Engineer: A loop leucine stands out at this site on the bacterial ATP-dependent RNA helicase RhlE, with the first and second helices of the starting minibinder both leaning on it.

The target sequence is: MNFAKLGLIEPLLRTLQQLDYTTPTPVQAKAIPAVLAGRDLMAAAQTGTGKTAGFALPVLQRLALEGEKVASNSIRALVLVPTRELAEQVHNNVREYAEHLPLSTYAVYGGVSINPQMMRLRRGVDLLVATPGRLLDLFRQNAVKFNQVQTLVLDEADRMLDLGFAEEPAIGVRRAAPQAPDAVVFCHVL

The starting binder is: LILFYLLVEVFKNSPEESIFSKPALEYIKKLKDYASKKATEEEKKELEKFYNELKEIYEKKRR

A model of the two together, with the target as the first chain:
């Protein structure tokens, strides 16, 4: 069992070797073939089980192989995450995985100026990582369009529902979640 | 509420070949039910509206 047997292309395998990723986790071994085959995936995974690589690797591969050029203010894949911190973490991983791919990636979230984000989106982005509130603001200002979206990922969707009623300043303080559920990744693929 | 609004807009504007599966719709329904536990009556009505829009998109594309 290795990443090559899961169907990943050479530019991704090269990056995985450079990152010393040798053996897929169980989550990755199940998720990667399913997403590459174009199947919707609902996976329960805890932090630290490699869930980001499980959805990001196959999504990046499909974006690279399906060659559609992203238009101004458009995106081809959208990853929704609940917090700025997770958006930064996921985007850092995605950017590393995409090092040898001809794809653009970007992250948007609240708590920072919206103007640079609007300017970047004018060139289009192949994979956008976003928190819901900032994405809605960008959408309502016509800075982002969804007409080219072929893949949608909801990372920690239940947490996004909890934080949708909560104020973001509490993120710096540990939340008192009585029982944290497994993080659930929903991935919809064309 | 924001998440569901975005889901509707993404699926409404995505390519016509984009078909989400029945298990995916069932997962989205679970998310709607979860959110409704914390919602006001007006928010529950908006959540049902968004879910019904998604269900209609699913049924249209399933044909």
């Amino acid at each position: 069992m290795n990443f090559a047997k899961l169907g990943l292309i050479e530019p991704l395998l090269r990056t995985l070797q450079q990152l010393d990723y040798t053996t897929p986790t169980p989550v990755q071994a199940k998720a990667i073939p399913a997403v590459l085959a174009g199947r919707d995936l609902m996976a329960a995974a805890q932090t630290g089980t490699g869930k980001t690589a499980g959805f990001a690797l196959p999504v990046l591969q499909r974006l690279a192989l399906e060659g559609e050029k992203v238009a101004s203010n458009s995106i081809r894949a959208l990853v929704l995450v609940p917090t700025r911190e997770l958006a930064e973490q996921v985007h850092n991983n995605v950017r590393e995985y995409a090092e040898h791919l001809p794809l653009s990636t970007y992250a948007v979230y609240g708590g920072v100026s919206i103007n640079p984000q609007m300017m970047r989106l004018r060139r289009g982005v192949d994979l956008l990582v976003a928190t819901p509130g900032r994405l809605l603001d960008l959408f309502r200002q016509n800075a982002v369009k969804f007409n080219q979206v072929q893949t949608l990922v909801l990372d920690e969707a239940d947490r996004m529902l909890d934080l949708g009623f909560a104020e973001e300043p509490a993120i710096g303080v540990r939340r008192a979640a009585p029982q944290a559920p497994d993080a659930v990744v929903f991935c919809h693929v064309l | 509420l924001i998440l569901f609004y975005l889901l509707v807009e993404v699926f409404k504007n995505s390519p016509e070949e984009s078909i989400f599966s029945k298990p995916a719709l069932e997962y989205i329904k679970k998310l709607k039910d979860y959110a409704s536990k914390k919602a006001t009556e007006e928010e529950k009505k908006e959540l049902e509206k968004f879910y019904n829009e998604l269900k209609e998109i699913y049924e249209k594309k399933r044909r």

How do they fit together?

Analyst: Every structure and outcome here is computed, and none comes from a binding measurement. That leucine is the target's Leu161. The binder's first helix lies along a hydrophobic surface that also includes target Pro132, Leu136, Phe146 and Leu154. The following loop passes target His188, and the second helix covers target Met42, Val184 and Phe186.

Engineer: What does P23E do in the second helix?

Analyst: Predicted affinity is about unchanged. Proline and glutamate both only graze target Met42, so this position seems to contribute little. The starting design remains the parent, the best design so far.

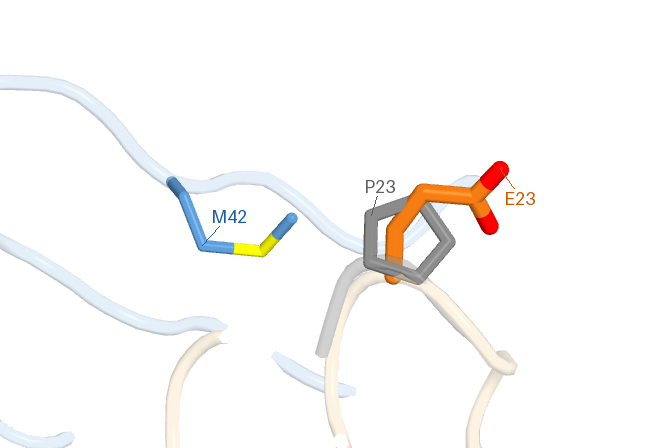
P23E is shown beside target Met42, with the old side chain in gray, the new one in orange and target residues in blue. Here and below, any dashes link polar atoms that lie close in one sampled model; only those that persist from model to model count as bonds in the text.

Engineer: And L1N, at the binder's amino terminus?

Analyst: Predicted affinity increases greatly. Leu1 has no stable contact with the target, whereas asparagine hydrogen-bonds to the backbone of target Leu161. Binder Ile2 also gains contact with target Gly133, while binder Tyr34 loses its packing on Leu161. The benefit plausibly comes from replacing an idle hydrophobic group with an amide that can pair with exposed backbone. This candidate becomes the parent.

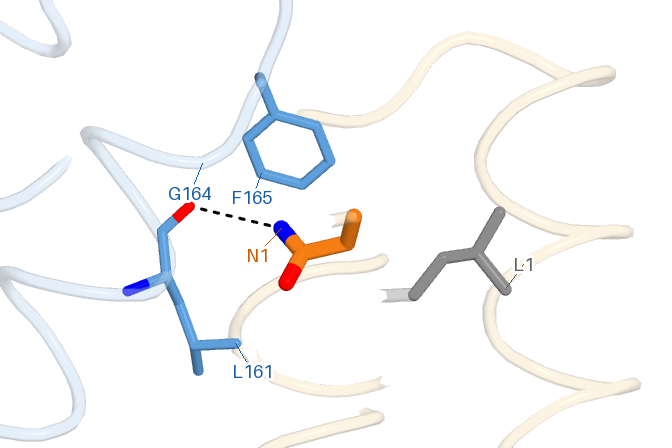
L1N is shown with target Leu161, Gly164 and Phe165.

Engineer: How does L3F fare in the first helix?

Analyst: It leaves predicted affinity about level. The ring keeps leucine's contacts with target Met160 and Leu161 and also reaches Leu154 and Ala157. However, binder Ile2, Glu9 and Leu31 lose packing on target Gly133, Phe146 and Ala157, respectively. These changes may cancel out, and Leu3 stays.

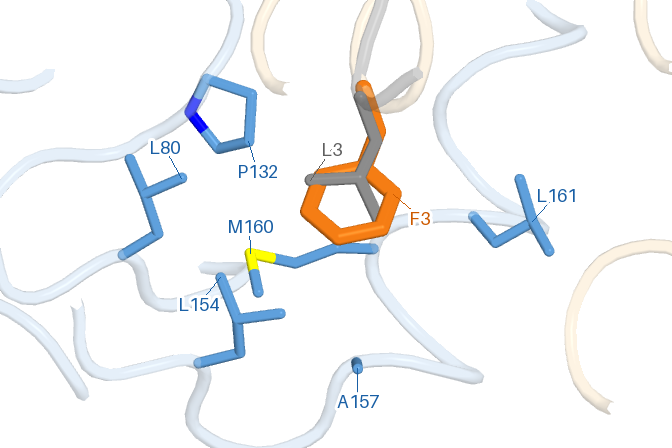
L3F is shown with target residues including Leu154, Ala157, Met160 and Leu161.

Engineer: What about I2S, next door?

Analyst: There is no appreciable change in predicted affinity. Isoleucine rests against target Pro132, Gly133 and Leu136, while the smaller serine keeps only Pro132. Binder Leu6 picks up target Phe146. A large hydrophobic side chain appears dispensable here, but the parent keeps Ile2.

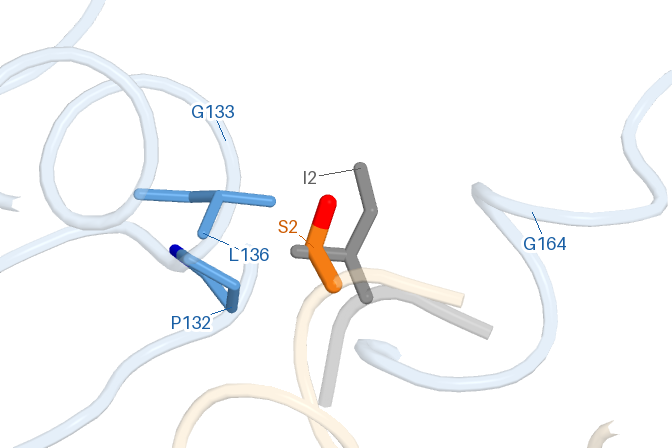
I2S is shown with target Pro132, Gly133, Leu136 and Gly164.

Engineer: Farther along that helix, what comes of V10I?

Analyst: Predicted affinity holds steady. Both side chains touch target Phe146, but isoleucine trades target Val149 for Leu78 and Leu152. That looks like an even exchange of hydrophobic partners, and Val10 is retained.

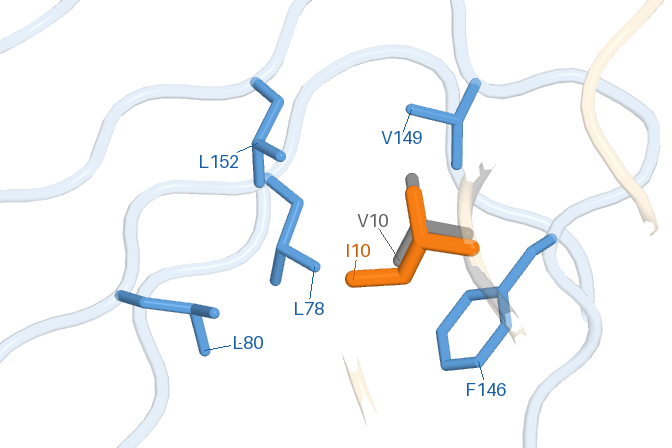
V10I is shown among target Leu78, Leu80, Phe146, Val149 and Leu152.

Engineer: Y27F removes a hydroxyl from the second helix. What follows?

Analyst: Predicted affinity stays much the same. Tyrosine lies against target Met42, Pro181 and Val184, and phenylalanine keeps all but Pro181. This suggests that the ring does most of the work on this nonpolar patch. The parent keeps Tyr27.

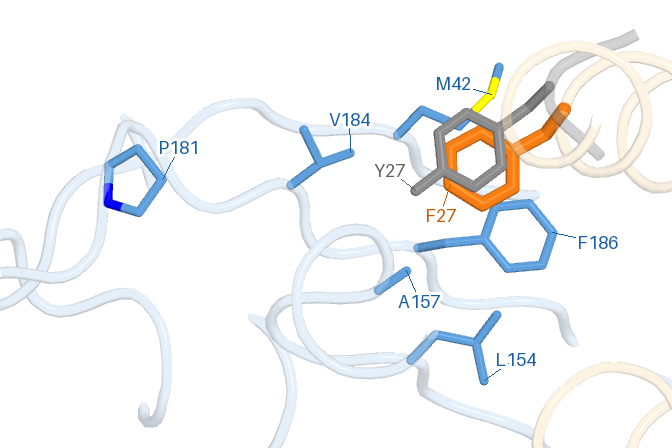
Y27F is shown with target residues including Met42, Pro181, Val184 and Phe186.

Engineer: What happens with E43M, in the third helix?

Analyst: The substitution makes little difference to predicted affinity. Methionine meets target Phe165 as glutamate does, while binder Ile2 loses target Gly133. The more hydrophobic side chain finds no new partner and is not carried forward.

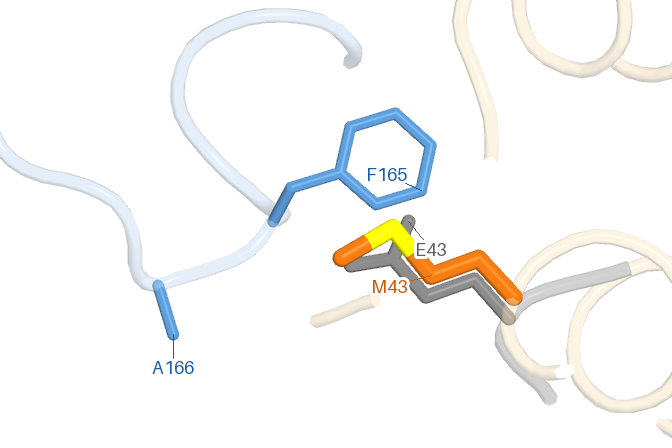
E43M is shown near target Phe165 and Ala166.

Engineer: Back in the first helix, what is the effect of F4H?

Analyst: Predicted affinity decreases sharply. Phe4 sits against target Leu161, but histidine makes no lasting contact, and the binder shifts position. Binder Tyr5 loses target Leu136, and binder Phe11 loses target Leu152 and Phe186. New contacts from binder Ile19 to target Val149 and binder Leu31 to target Met42 do not make up for it. The smaller, more polar ring probably suits the leucine poorly and leaves the helix less well seated. Phe4 stays.

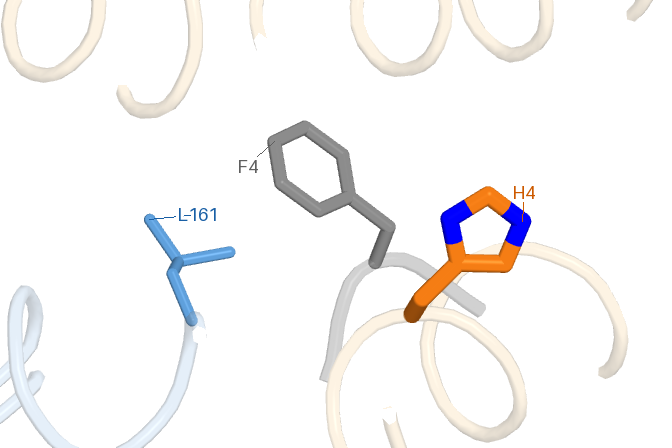
F4H is shown beside target Leu161.

Engineer: How does E43N compare with the parent?

Analyst: The two have similar predicted affinity. Asparagine also touches target Phe165. With glutamate, methionine and asparagine faring alike, neither charge nor hydrophobicity seems decisive here, and Glu43 remains.

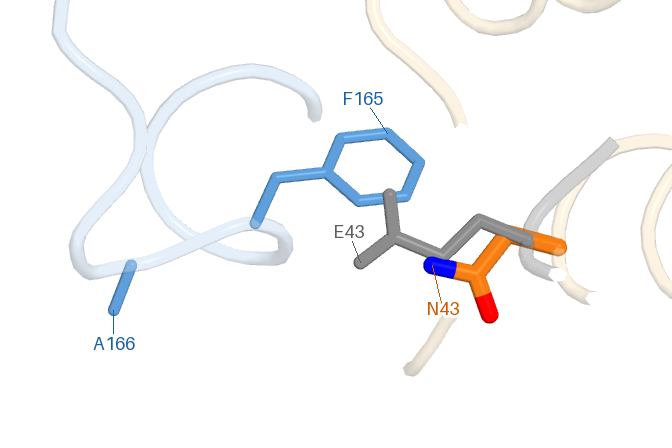
E43N is shown with target Phe165 and Ala166.

Engineer: L6I moves a side-chain branch in the first helix. What is the result?

Analyst: Predicted affinity barely moves. Isoleucine keeps leucine's contacts with target Pro132 and Leu135 but drops Leu136. Elsewhere, binder Ser18 gains a hydrogen bond to the backbone of target Val149, binder Tyr34 regains target Leu161, and binder Ile2 loses target Gly133. These shifts apparently balance, so Leu6 stays.

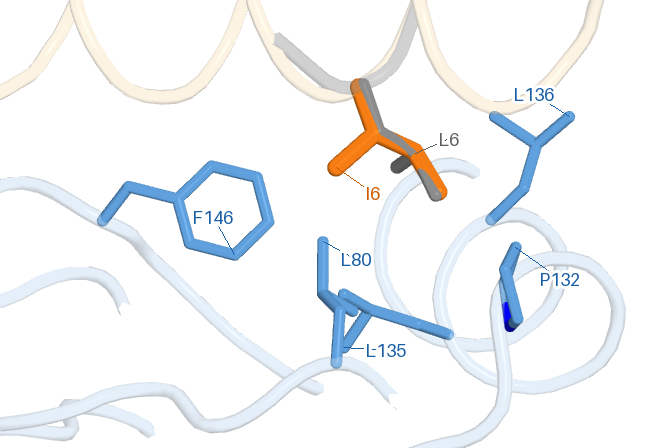
L6I is shown among target Leu80, Pro132, Leu135, Leu136 and Phe146.

Engineer: And I2T, at the start of that helix?

Analyst: With this candidate, predicted affinity increases. Threonine gives up target Gly133 but keeps Pro132 and Leu136. Binder Tyr34 also recovers its packing on target Leu161 while losing its hydrogen bond to target Asp162. Threonine may offer polarity suited to a helix end while its methyl group preserves the Leu136 contact that serine loses, though the contacts alone do not settle this. The new parent carries L1N and I2T.

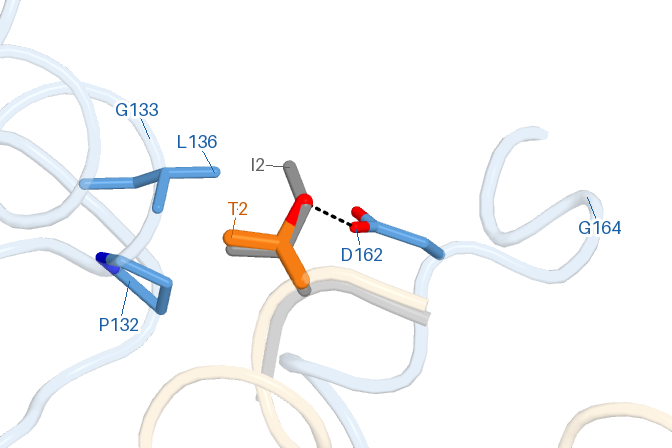
I2T is shown with target Pro132, Gly133, Leu136, Asp162 and Gly164.

Engineer: What does Y34K do in the second helix?

Analyst: Predicted affinity decreases. Tyrosine rests on target Asp158 and Leu161. Lysine keeps Asp158 and forms a salt bridge with it, but leaves Leu161. Binder Tyr27 also loses target Pro181, while binder Ile19 gains target His188. Charged groups pay a price for shedding water, so the salt bridge may not repay the loss of a broad ring against the leucine. Tyr34 is kept.

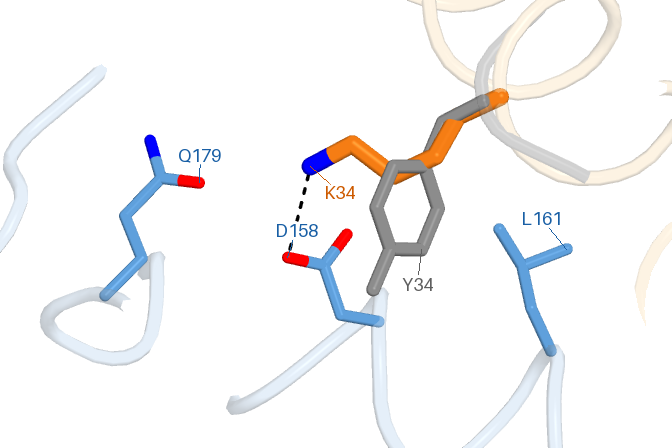
Y34K is shown with target Asp158, Leu161 and Gln179.

Engineer: How about I19V, in the binder's connecting loop?

Analyst: It is roughly neutral for predicted affinity. Isoleucine brushes target His188, and valine only skims Cys187, His188 and Val189. Binder Ser21 gains a backbone hydrogen bond to target Asp40, and both it and binder Ala24 settle against that aspartate, without evident benefit. The parent is unchanged.

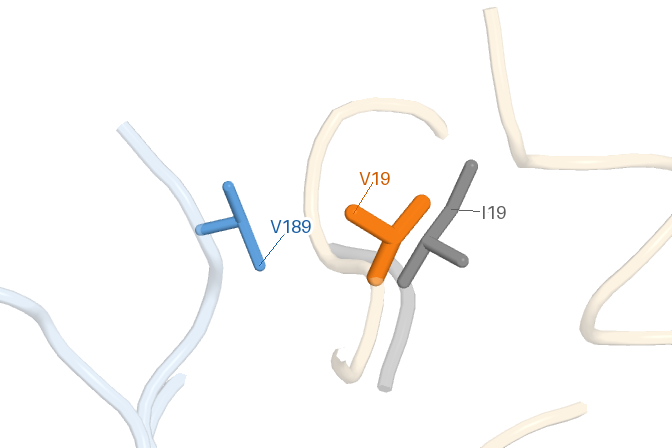
I19V is shown beside target Val189.

Engineer: What comes of A24L, early in the second helix?

Analyst: That candidate shows a decrease in predicted affinity. Leucine contacts target Phe186 just as alanine does, adding no partner. Meanwhile binder Tyr27 exchanges target Pro181 for Leu154 and Ala157, and binder Leu7 loses Leu154. The extra bulk probably disturbs the neighboring packing, so Ala24 stays.

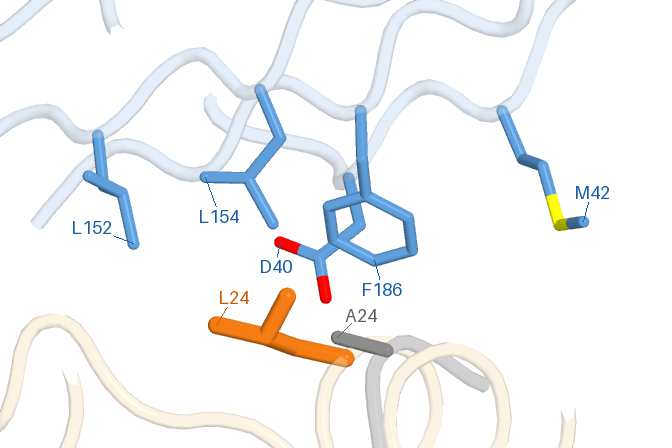
A24L is shown among target Asp40, Met42, Leu152, Leu154 and Phe186.

Engineer: K30E reverses a charge on the same helix. How does it fare?

Analyst: Predicted affinity is essentially the same. Neither lysine nor glutamate holds a contact with the target, which may explain the indifference. Binder Ser21 again gains packing and a backbone hydrogen bond with target Asp40, but the substitution is not kept.

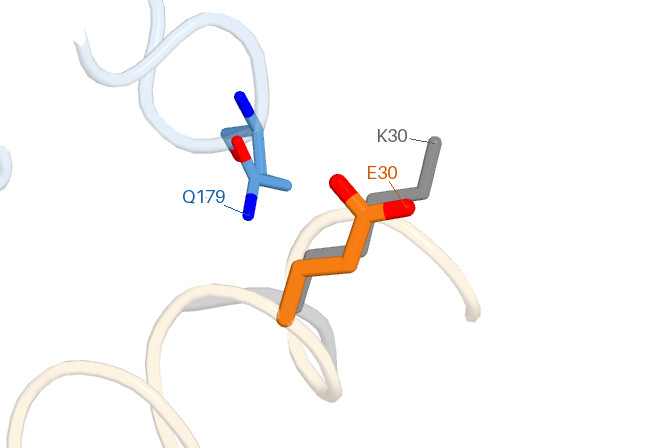
K30E is shown with target Gln179.

Engineer: Which design comes out best overall?

Analyst: The one carrying L1N and I2T. Its predicted affinity is far above that of the start, and its interface is modelled with confidence.

Its sequence is: NTLFYLLVEVFKNSPEESIFSKPALEYIKKLKDYASKKATEEEKKELEKFYNELKEIYEKKRR

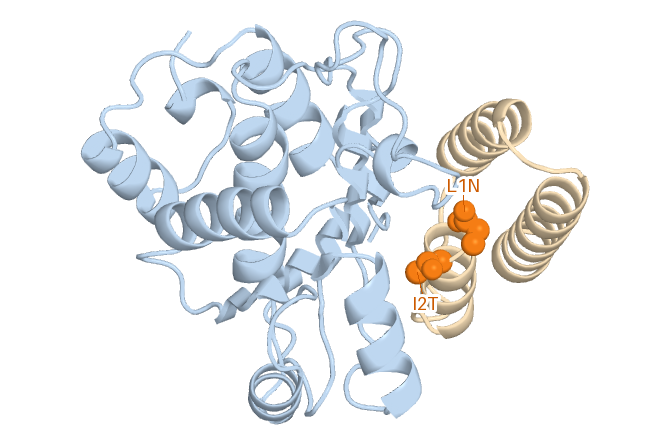
The final complex is shown with the target in pale blue, the binder in pale orange and the side chains changed by L1N and I2T as orange spheres.

Engineer: So what does this target want from a binder?

Analyst: The predictions favor a broad hydrophobic face with a polar tip. In the first helix, Leu3 and Phe4 cover target Met160 and Leu161, Leu6 covers target Pro132, Leu135 and Leu136, and Leu7, Val10 and Phe11 meet target Leu154, Phe146 and Leu152. The second helix supplies an aromatic ring at position 27 for target Met42 and Val184, with binder Leu31 and Tyr34 against Leu161.

At the binder's tip, they favor asparagine at position 1 and threonine at position 2. The Asn1 hydrogen bond is not a steady feature of the final model, so that explanation remains tentative. Binder positions 3, 6, 10 and 27 accept the related hydrophobic residues tried, and positions 19, 23, 30 and 43 tolerate their substitutions without gain.

The changes to avoid are histidine at position 4, lysine at position 34 and a bulky leucine at position 24. Above all, the predictions favor keeping the rings of binder Phe4 and Tyr34 against target Leu161, and a small side chain at binder position 24 against target Phe186.